Interviewer: The target is a DUF2262 domain-containing protein from Capnocytophaga, possibly just one domain of it: MSNYQFSKEDGIAISTKEVYLKNLHQNAFIWVYTENENFNDFSPKQKVAFEEFLNTENALEQIKEKTKSYYDYLLAQKRIKQQENDSFELDFEAIALPSQAENPKNIVFVLANTNWLLANSKFYMELEIRFENGILMHICELSGEYIFPQ

The starting design is a 92-residue minibinder: MLSEEQAEEIVEELKEQVKKNGKVSEEEKKLAEKLVKAEDSEEAGRILLRLPPYEIKRSFKLLYYGFGGKSNGKPDLEKAKKFLSKAYEVIQ

Predicted complex (target, then binder):
């Protein structure tokens, strides 16, 4: 059985099982952009990017800091209401690796959602988080709003 | 966590959106059906990753994660599937 399921329509292979990501302290899927329907293992470039990302020990802390700052901004703008039992949690769904083509910046995407908005207010954000060479570059909501840098 | 009243509101909002914006694609309907039939959270998670972004995906993700996402302990998949089934009926 393959370790990945390929989707021709989406140009991706998604791991059949979640993988523990030590720097995020959660299991998540591995999502690989590829046109290779027989994808079954990382290229050398993908391995380097993946390992560099995992060795970014403060990744979770940085992601939480920026998403919390945005949550506070939304509260201050009265775009959301603070709820009594809100918890600030992130569900990490996947990391995504660019195709096997050249990746000189060791780009890794983290796909996440904000559980705190889901639990209490029906507001919820799907986040695409971009790391380059182990440095947090962007967080944006998939519908278009950048939440970092803002 | 979502209340059942909030979940019914999400389903009703989806119904109004479908009436206003027209037909949901056949691919979206097939993925939604697979989501309703998923046997565990890993299968459901893979299906959710494949949904096209935008309003239908948002509604299905809200209903799936709203009853306990993976970071908040054990999801209540049976309650989630109840409302996901209602949402699936709405997009037909």
């Amino acid at each position: 059985m393959s370790n990945y399921q390929f989707s021709k329509e989406d140009g991706i292979a998604i791991s059949t099982k979640e993988v523990y990501l030590k720097n995020l302290h959660q299991n998540a899927f591995i999502w690989v952009y590829t046109e290779n329907e027989n994808f079954n293992d990382f290229s050398p470039k993908q391995k380097v990017a993946f390992e560099e990302f995992l060795n970014t020990e403060n990744a979770l802390e940085q992601i939480k800091e920026k998403t919390k700052s945005y949550y506070d901004y939304l509260l201050a703008q009265k775009r959301i209401k603070q709820q009594e039992n809100d918890s600030f949690e992130l569900d990490f769904e996947a990391i995504a690796l660019p195709s096997q083509a050249e990746n000189p910046k060791n780009i890794v995407f983290v796909l996440a959602n904000t559980n705190w908005l889901l639990a209490n207010s029906k507001f919820y954000m799907e986040l695409e988080i971009r790391f380059e060479n182990g440095i947090l570059m962007h967080i944006c909501e998939l519908s278009g709003e950048y939440i970092f840098p803002q | 966590m979502l209340s059942e009243e909030q979940a019914e509101e999400i389903v009703e909002e989806l119904k109004e959106q479908v009436k206003k914006n027209g037909k949901v694609s056949e691919e979206e309907k097939k993925l939604a059906e697979k989501l309703v039939k998923a046997e565990d959270s890993e299968e459901a998670g893979r299906i959710l990753l494949r949904l096209p972004p935008y309003e239908i995906k948002r509604s299905f993700k809200l209903l799936y994660y709203g009853f306990g996402g993976k970071s908040n302990g054990k999801p209540d998949l049976e309650k989630a599937k109840k409302f996901l089934s209602k949402a699936y009926e709405v997009i037909q």

How does it sit?

Designer: Its third helix lays Arg46 and Leu49 against the target's Ile14 and Phe29. Its fourth brings Lys57, Arg58, Lys61 and Tyr65 to the target's Glu93, Tyr124 and Glu126. These structures, like every change in binding, come from computation, not experiment.

Interviewer: Take arginine in place of Lys57, which forms a salt bridge with the target's Glu126.

Designer: That is expected to help greatly, and becomes the running best. Arginine keeps the bridge. Its broad charged tip may meet the carboxylate better, though the contacts don't explain so large a gain.

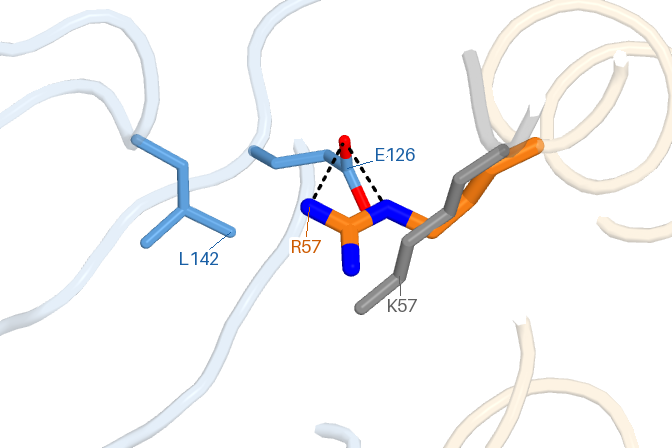
Arginine (orange) in place of Lys57 (gray), with target Glu126 and Leu142 in blue. In every panel, a dashed line is a polar contact in that particular model; the discussion ignores those that don't recur across predictions.

Interviewer: What about valine in place of Arg58, which rests on the target's Tyr124?

Designer: It is expected to hurt badly. Valine still touches that ring, so the cause may be its shorter reach or poor fit in helices.

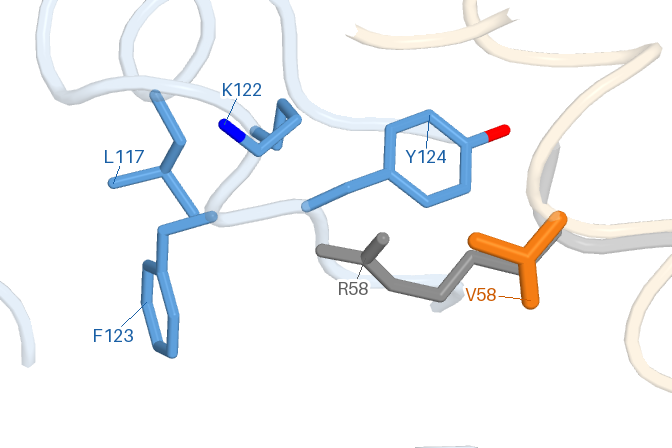
Valine in place of Arg58, near target Lys122 and Tyr124.

Interviewer: And arginine in place of Tyr65, which lies against the target's Asp91, Glu93 and Asn113?

Designer: This edit is expected to hurt a great deal. Arginine bridges to Glu93 but gives up the packing, suggesting that charge cannot replace the ring's fit.

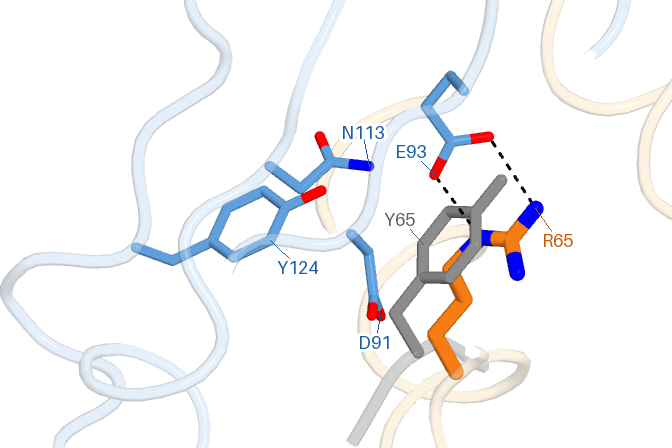
Arginine in place of Tyr65, with target Asp91, Glu93 and Asn113.

Interviewer: How about tryptophan in place of Glu13, a salt-bridge partner of the target's Lys122?

Designer: It is expected to hurt severely. No reliable binding arrangement emerges, perhaps because a bulky, neutral ring cannot supply that charge pairing.

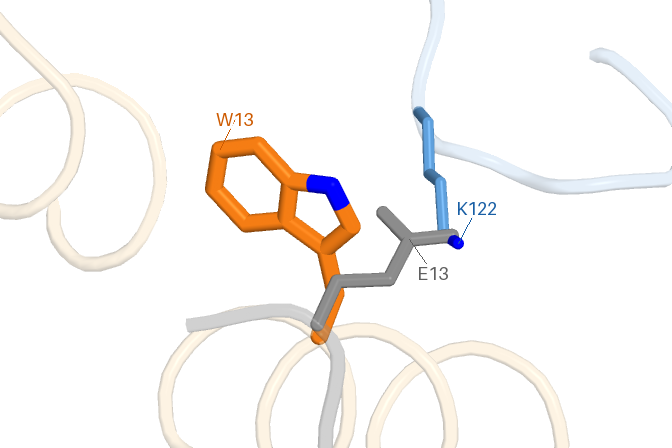
Tryptophan in place of Glu13, beside target Lys122.

Interviewer: Consider isoleucine in place of Gly66, which grazes the target's Asn115 and Leu118.

Designer: That is expected to hurt substantially. Isoleucine finds no lasting contact, and the binder's Lys70 and Ser71 lose backbone hydrogen bonds to the target's Asp91. The added bulk probably displaces their loop.

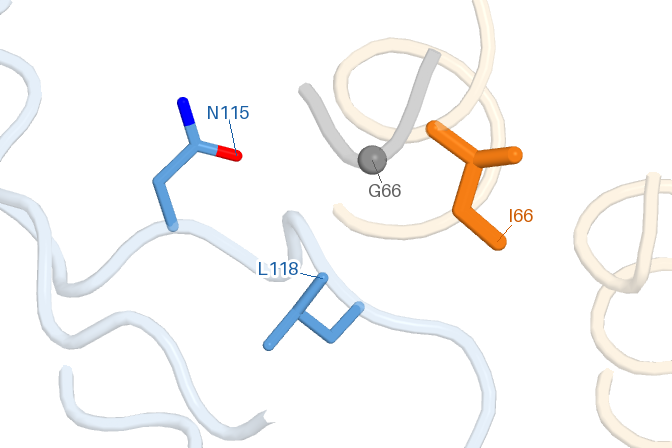
Isoleucine in place of Gly66, near target Asn115 and Leu118.

Interviewer: One mutant has glycine in place of Leu2, glutamine in place of Glu9, glutamate in place of Arg50 and phenylalanine in place of Tyr65. On the target, the originals respectively touch Leu118, brush Lys122, pair with Asp10 and cover the Glu93 patch.

Designer: Together they are expected to hurt heavily, leaving no dependable placement. Glutamate might repel Asp10, but no edit can be singled out.

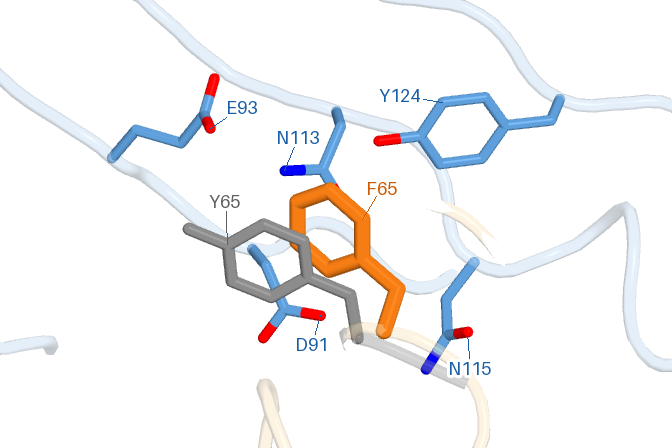
Phenylalanine in place of Tyr65, overlaid on the earlier pose, near target Asp91, Glu93 and Asn113.

Interviewer: What of asparagine in place of Ser41, a third-helix residue without consistent target contact?

Designer: It is expected to help, and joins Arg57 in the running best. Asparagine makes no lasting contact either. The binder's Lys61 and Lys70 settle against the target's Glu93 and Asp91, while a hydrogen bond to target Asn115 goes, so the benefit may be indirect.

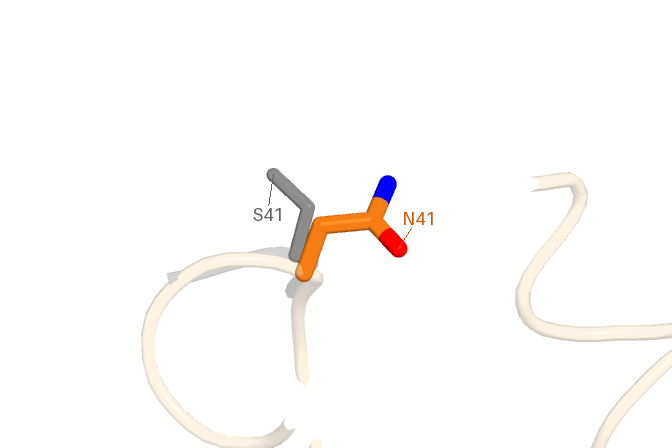
Asparagine in place of Ser41, with no target residue close enough to draw.

Interviewer: Now take phenylalanine in place of Arg46, glutamine in place of Pro52, asparagine in place of Glu55 and alanine in place of Ser71. Arg46 touches the target's Gln5, Ile14, Thr16 and Phe29, and Ser71 its Glu89 and Asp91. The others lack regular partners.

Designer: The set is expected to help, and all four enter the running best. Phe46 loses a hydrogen bond to target Thr16 but keeps the packing and adds Ser15. Gln52 reaches target Trp31, Ala71 retains serine's contacts, and Asn55 stays unengaged. A ring plausibly suits the greasy Ile14 and Phe29 surface, though the credit belongs to the group.

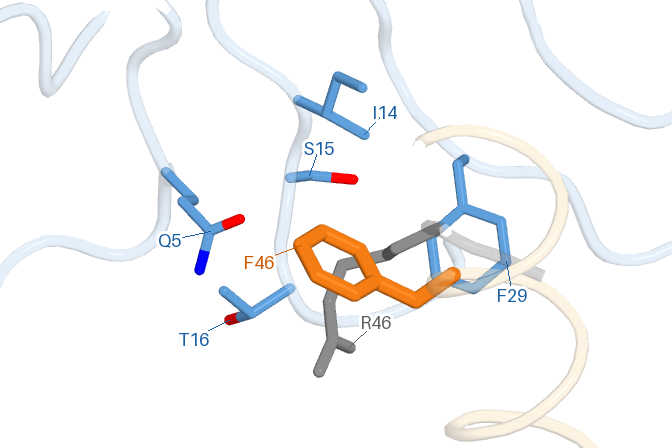
Phenylalanine in place of Arg46, with target Gln5, Ile14, Ser15, Thr16 and Phe29.

Interviewer: Another mutant puts glutamate in place of Gln52, glutamine in place of Pro53, lysine in place of Arg57 and arginine in place of Tyr65. Those meet the target's Trp31, Asp10 (faintly), Glu126 and Glu93 patch.

Designer: It is expected to hurt greatly, and its position becomes uncertain. The edits at 57 and 65 are suspects, since each residue fares worse in a single comparison.

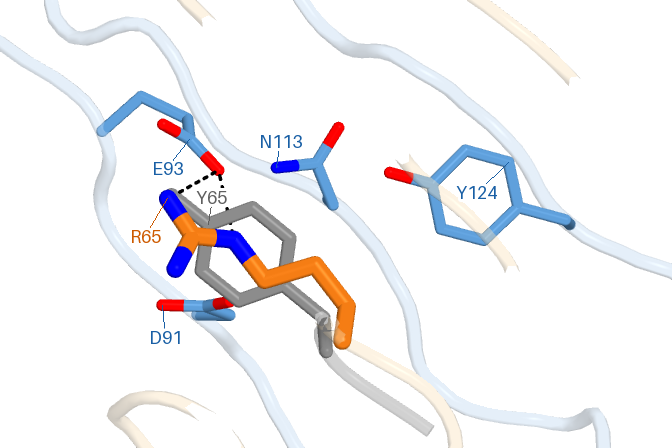
Arginine in place of Tyr65, near target Asp91, Glu93 and Tyr124.

Interviewer: And asparagine in place of Leu62, which leans on the target's Tyr124?

Designer: That is expected to make little difference, so the running best keeps leucine. Asparagine still meets the ring, suggesting this contact needn't be hydrophobic.

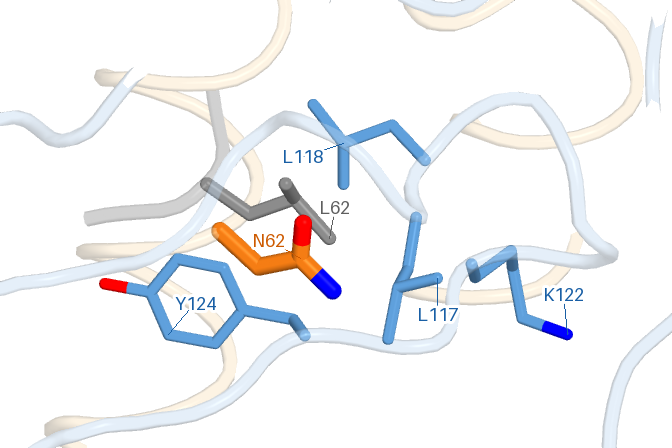
Asparagine in place of Leu62, near target Leu117, Leu118 and Tyr124.

Interviewer: What about histidine in place of Tyr65, against the target's Asp91, Glu93 and Asn113?

Designer: Histidine is expected to hurt sharply. It only skims the surface, and the binder's Phe46 and Gln52 each lose a contact. The smaller ring probably cannot fill tyrosine's space.

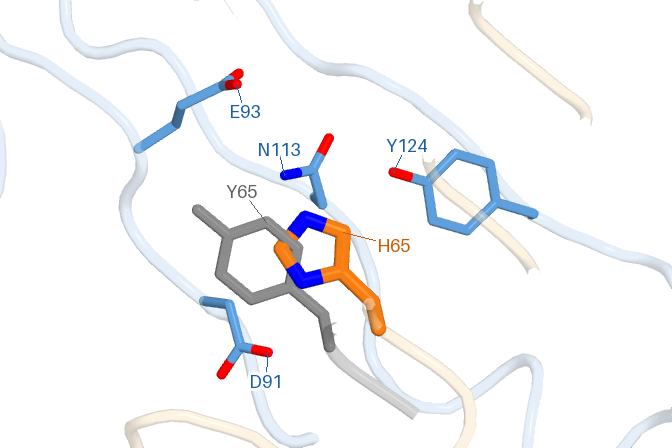
Histidine in place of Tyr65, with target Asp91, Glu93 and Asn113.

Interviewer: Suppose we have arginine in place of Glu42, methionine in place of Gly45, and histidine in place of both Arg57 and Tyr65. Glu42 pairs with the target's Lys17, Gly45 brushes its Phe29, and the others hold its Glu126 and Glu93 patch.

Designer: The combination is expected to hurt badly. No convincing complex forms. Histidine at 65 is costly alone, and reversing the charge beside Lys17 may add to that.

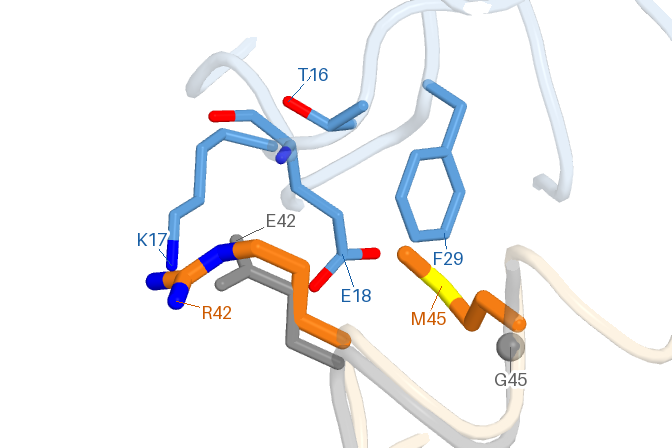
Arginine in place of Glu42 and methionine in place of Gly45, overlaid on the earlier pose, near target Lys17, Glu18 and Phe29.

Interviewer: Take phenylalanine in place of Glu42, glutamate in place of Gly45, and tyrosine in place of both Arg58 and Lys70. The first three meet the target's Lys17, Phe29 and Tyr124, while Lys70 bridges to its Glu18 and hydrogen-bonds to its Asn27, Asp91 and Phe92.

Designer: These are expected to hurt severely, with no trustworthy fit. Removing several polar anchors at once is a likely cause, but their shares can't be separated.

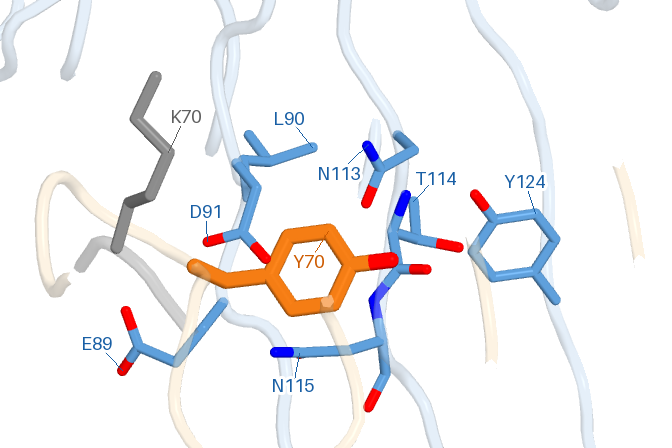
Tyrosine in place of Lys70, overlaid on the earlier pose, near target Glu89, Asp91 and Asn115.

Interviewer: How about glutamine in place of Glu42? Besides pairing with the target's Lys17, the glutamate touches Phe29 and hydrogen-bonds to Glu18's backbone, close to that residue's negative charge.

Designer: It is expected to hurt a great deal. Glutamine keeps the packing and bonds to target Thr16's backbone instead, but the salt bridge disappears. That pairing apparently outweighs any repulsion from Glu18.

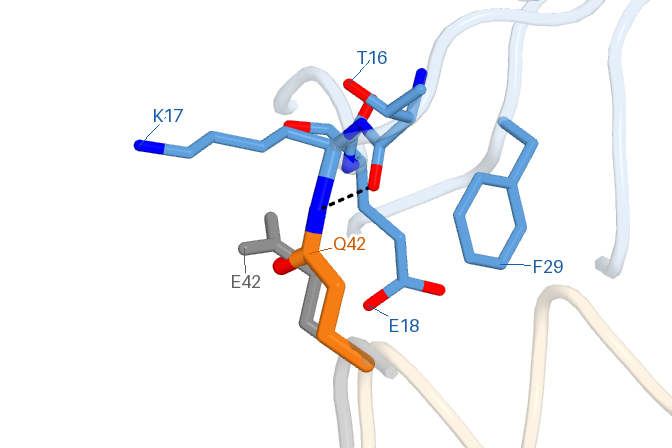
Glutamine in place of Glu42, with target Thr16, Lys17, Glu18 and Phe29.

Interviewer: Consider serine in place of Ile10, lysine in place of Glu13, threonine in place of Pro53 and lysine in place of Arg57. The first two engage the target's Lys122, and the others graze its Asp10 and pair with its Glu126.

Designer: This mutant is expected to hurt heavily. Lys57 keeps the bridge, but the other three make no stable contact. Releasing Lys122 and giving up arginine may both contribute.

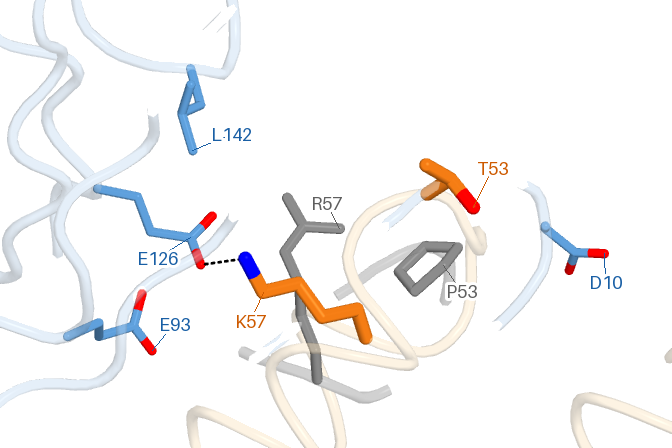
Lysine in place of Arg57 and threonine in place of Pro53, near target Asp10, Glu93 and Glu126.

Interviewer: And lysine in place of Phe46, which covers the target's Gln5, Ile14, Ser15, Thr16 and Phe29?

Designer: Lysine is expected to hurt greatly. It hydrogen-bonds to Thr16's backbone but lies against only Phe29, so broad coverage seems to matter more than that bond.

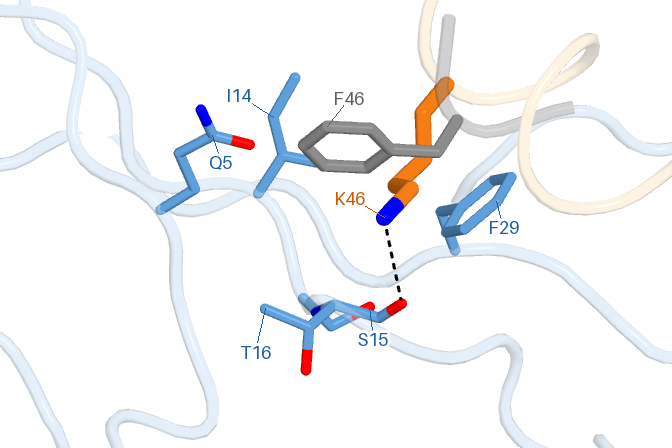
Lysine in place of Phe46, with target Ile14, Thr16 and Phe29.

Interviewer: Which design comes out best overall?

Designer: The one carrying Asn41, Phe46, Gln52, Asn55, Arg57 and Ala71, predicted to bind far better than the start: MLSEEQAEEIVEELKEQVKKNGKVSEEEKKLAEKLVKAEDNEEAGFILLRLQPYNIRRSFKLLYYGFGGKANGKPDLEKAKKFLSKAYEVIQ

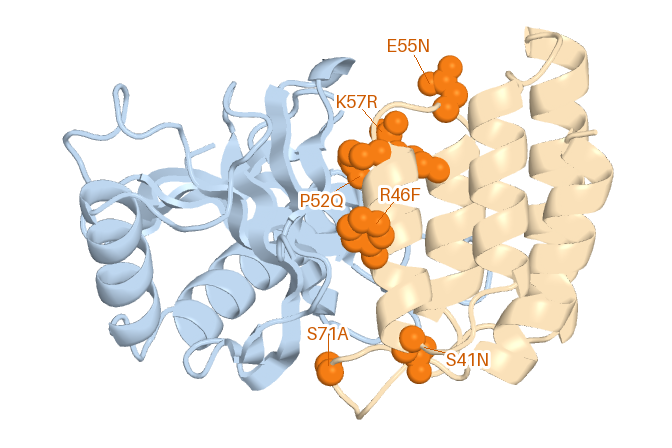
The final complex, with target pale blue, binder pale orange and changed side chains as orange spheres.

Interviewer: So what does this target want from a binder?

Designer: The predictions favor broad coverage of its Ile14 and Phe29 surface, supplied here by the binder's Phe46 and Leu49, with matched charges nearby. That means glutamates at binder positions 13 and 42 for the target's Lys122 and Lys17, and arginine at 57 for its Glu126. The binder's Lys61 and Lys70 also pair with acids, though neither is tested alone.

They also favor tyrosine at 65 over arginine or histidine, arginine at 58 over valine, and asparagine at 41 over serine, while position 62 tolerates asparagine. They argue against bulk at 66, lysine at 46, and removing the negative charge at 13 or 42.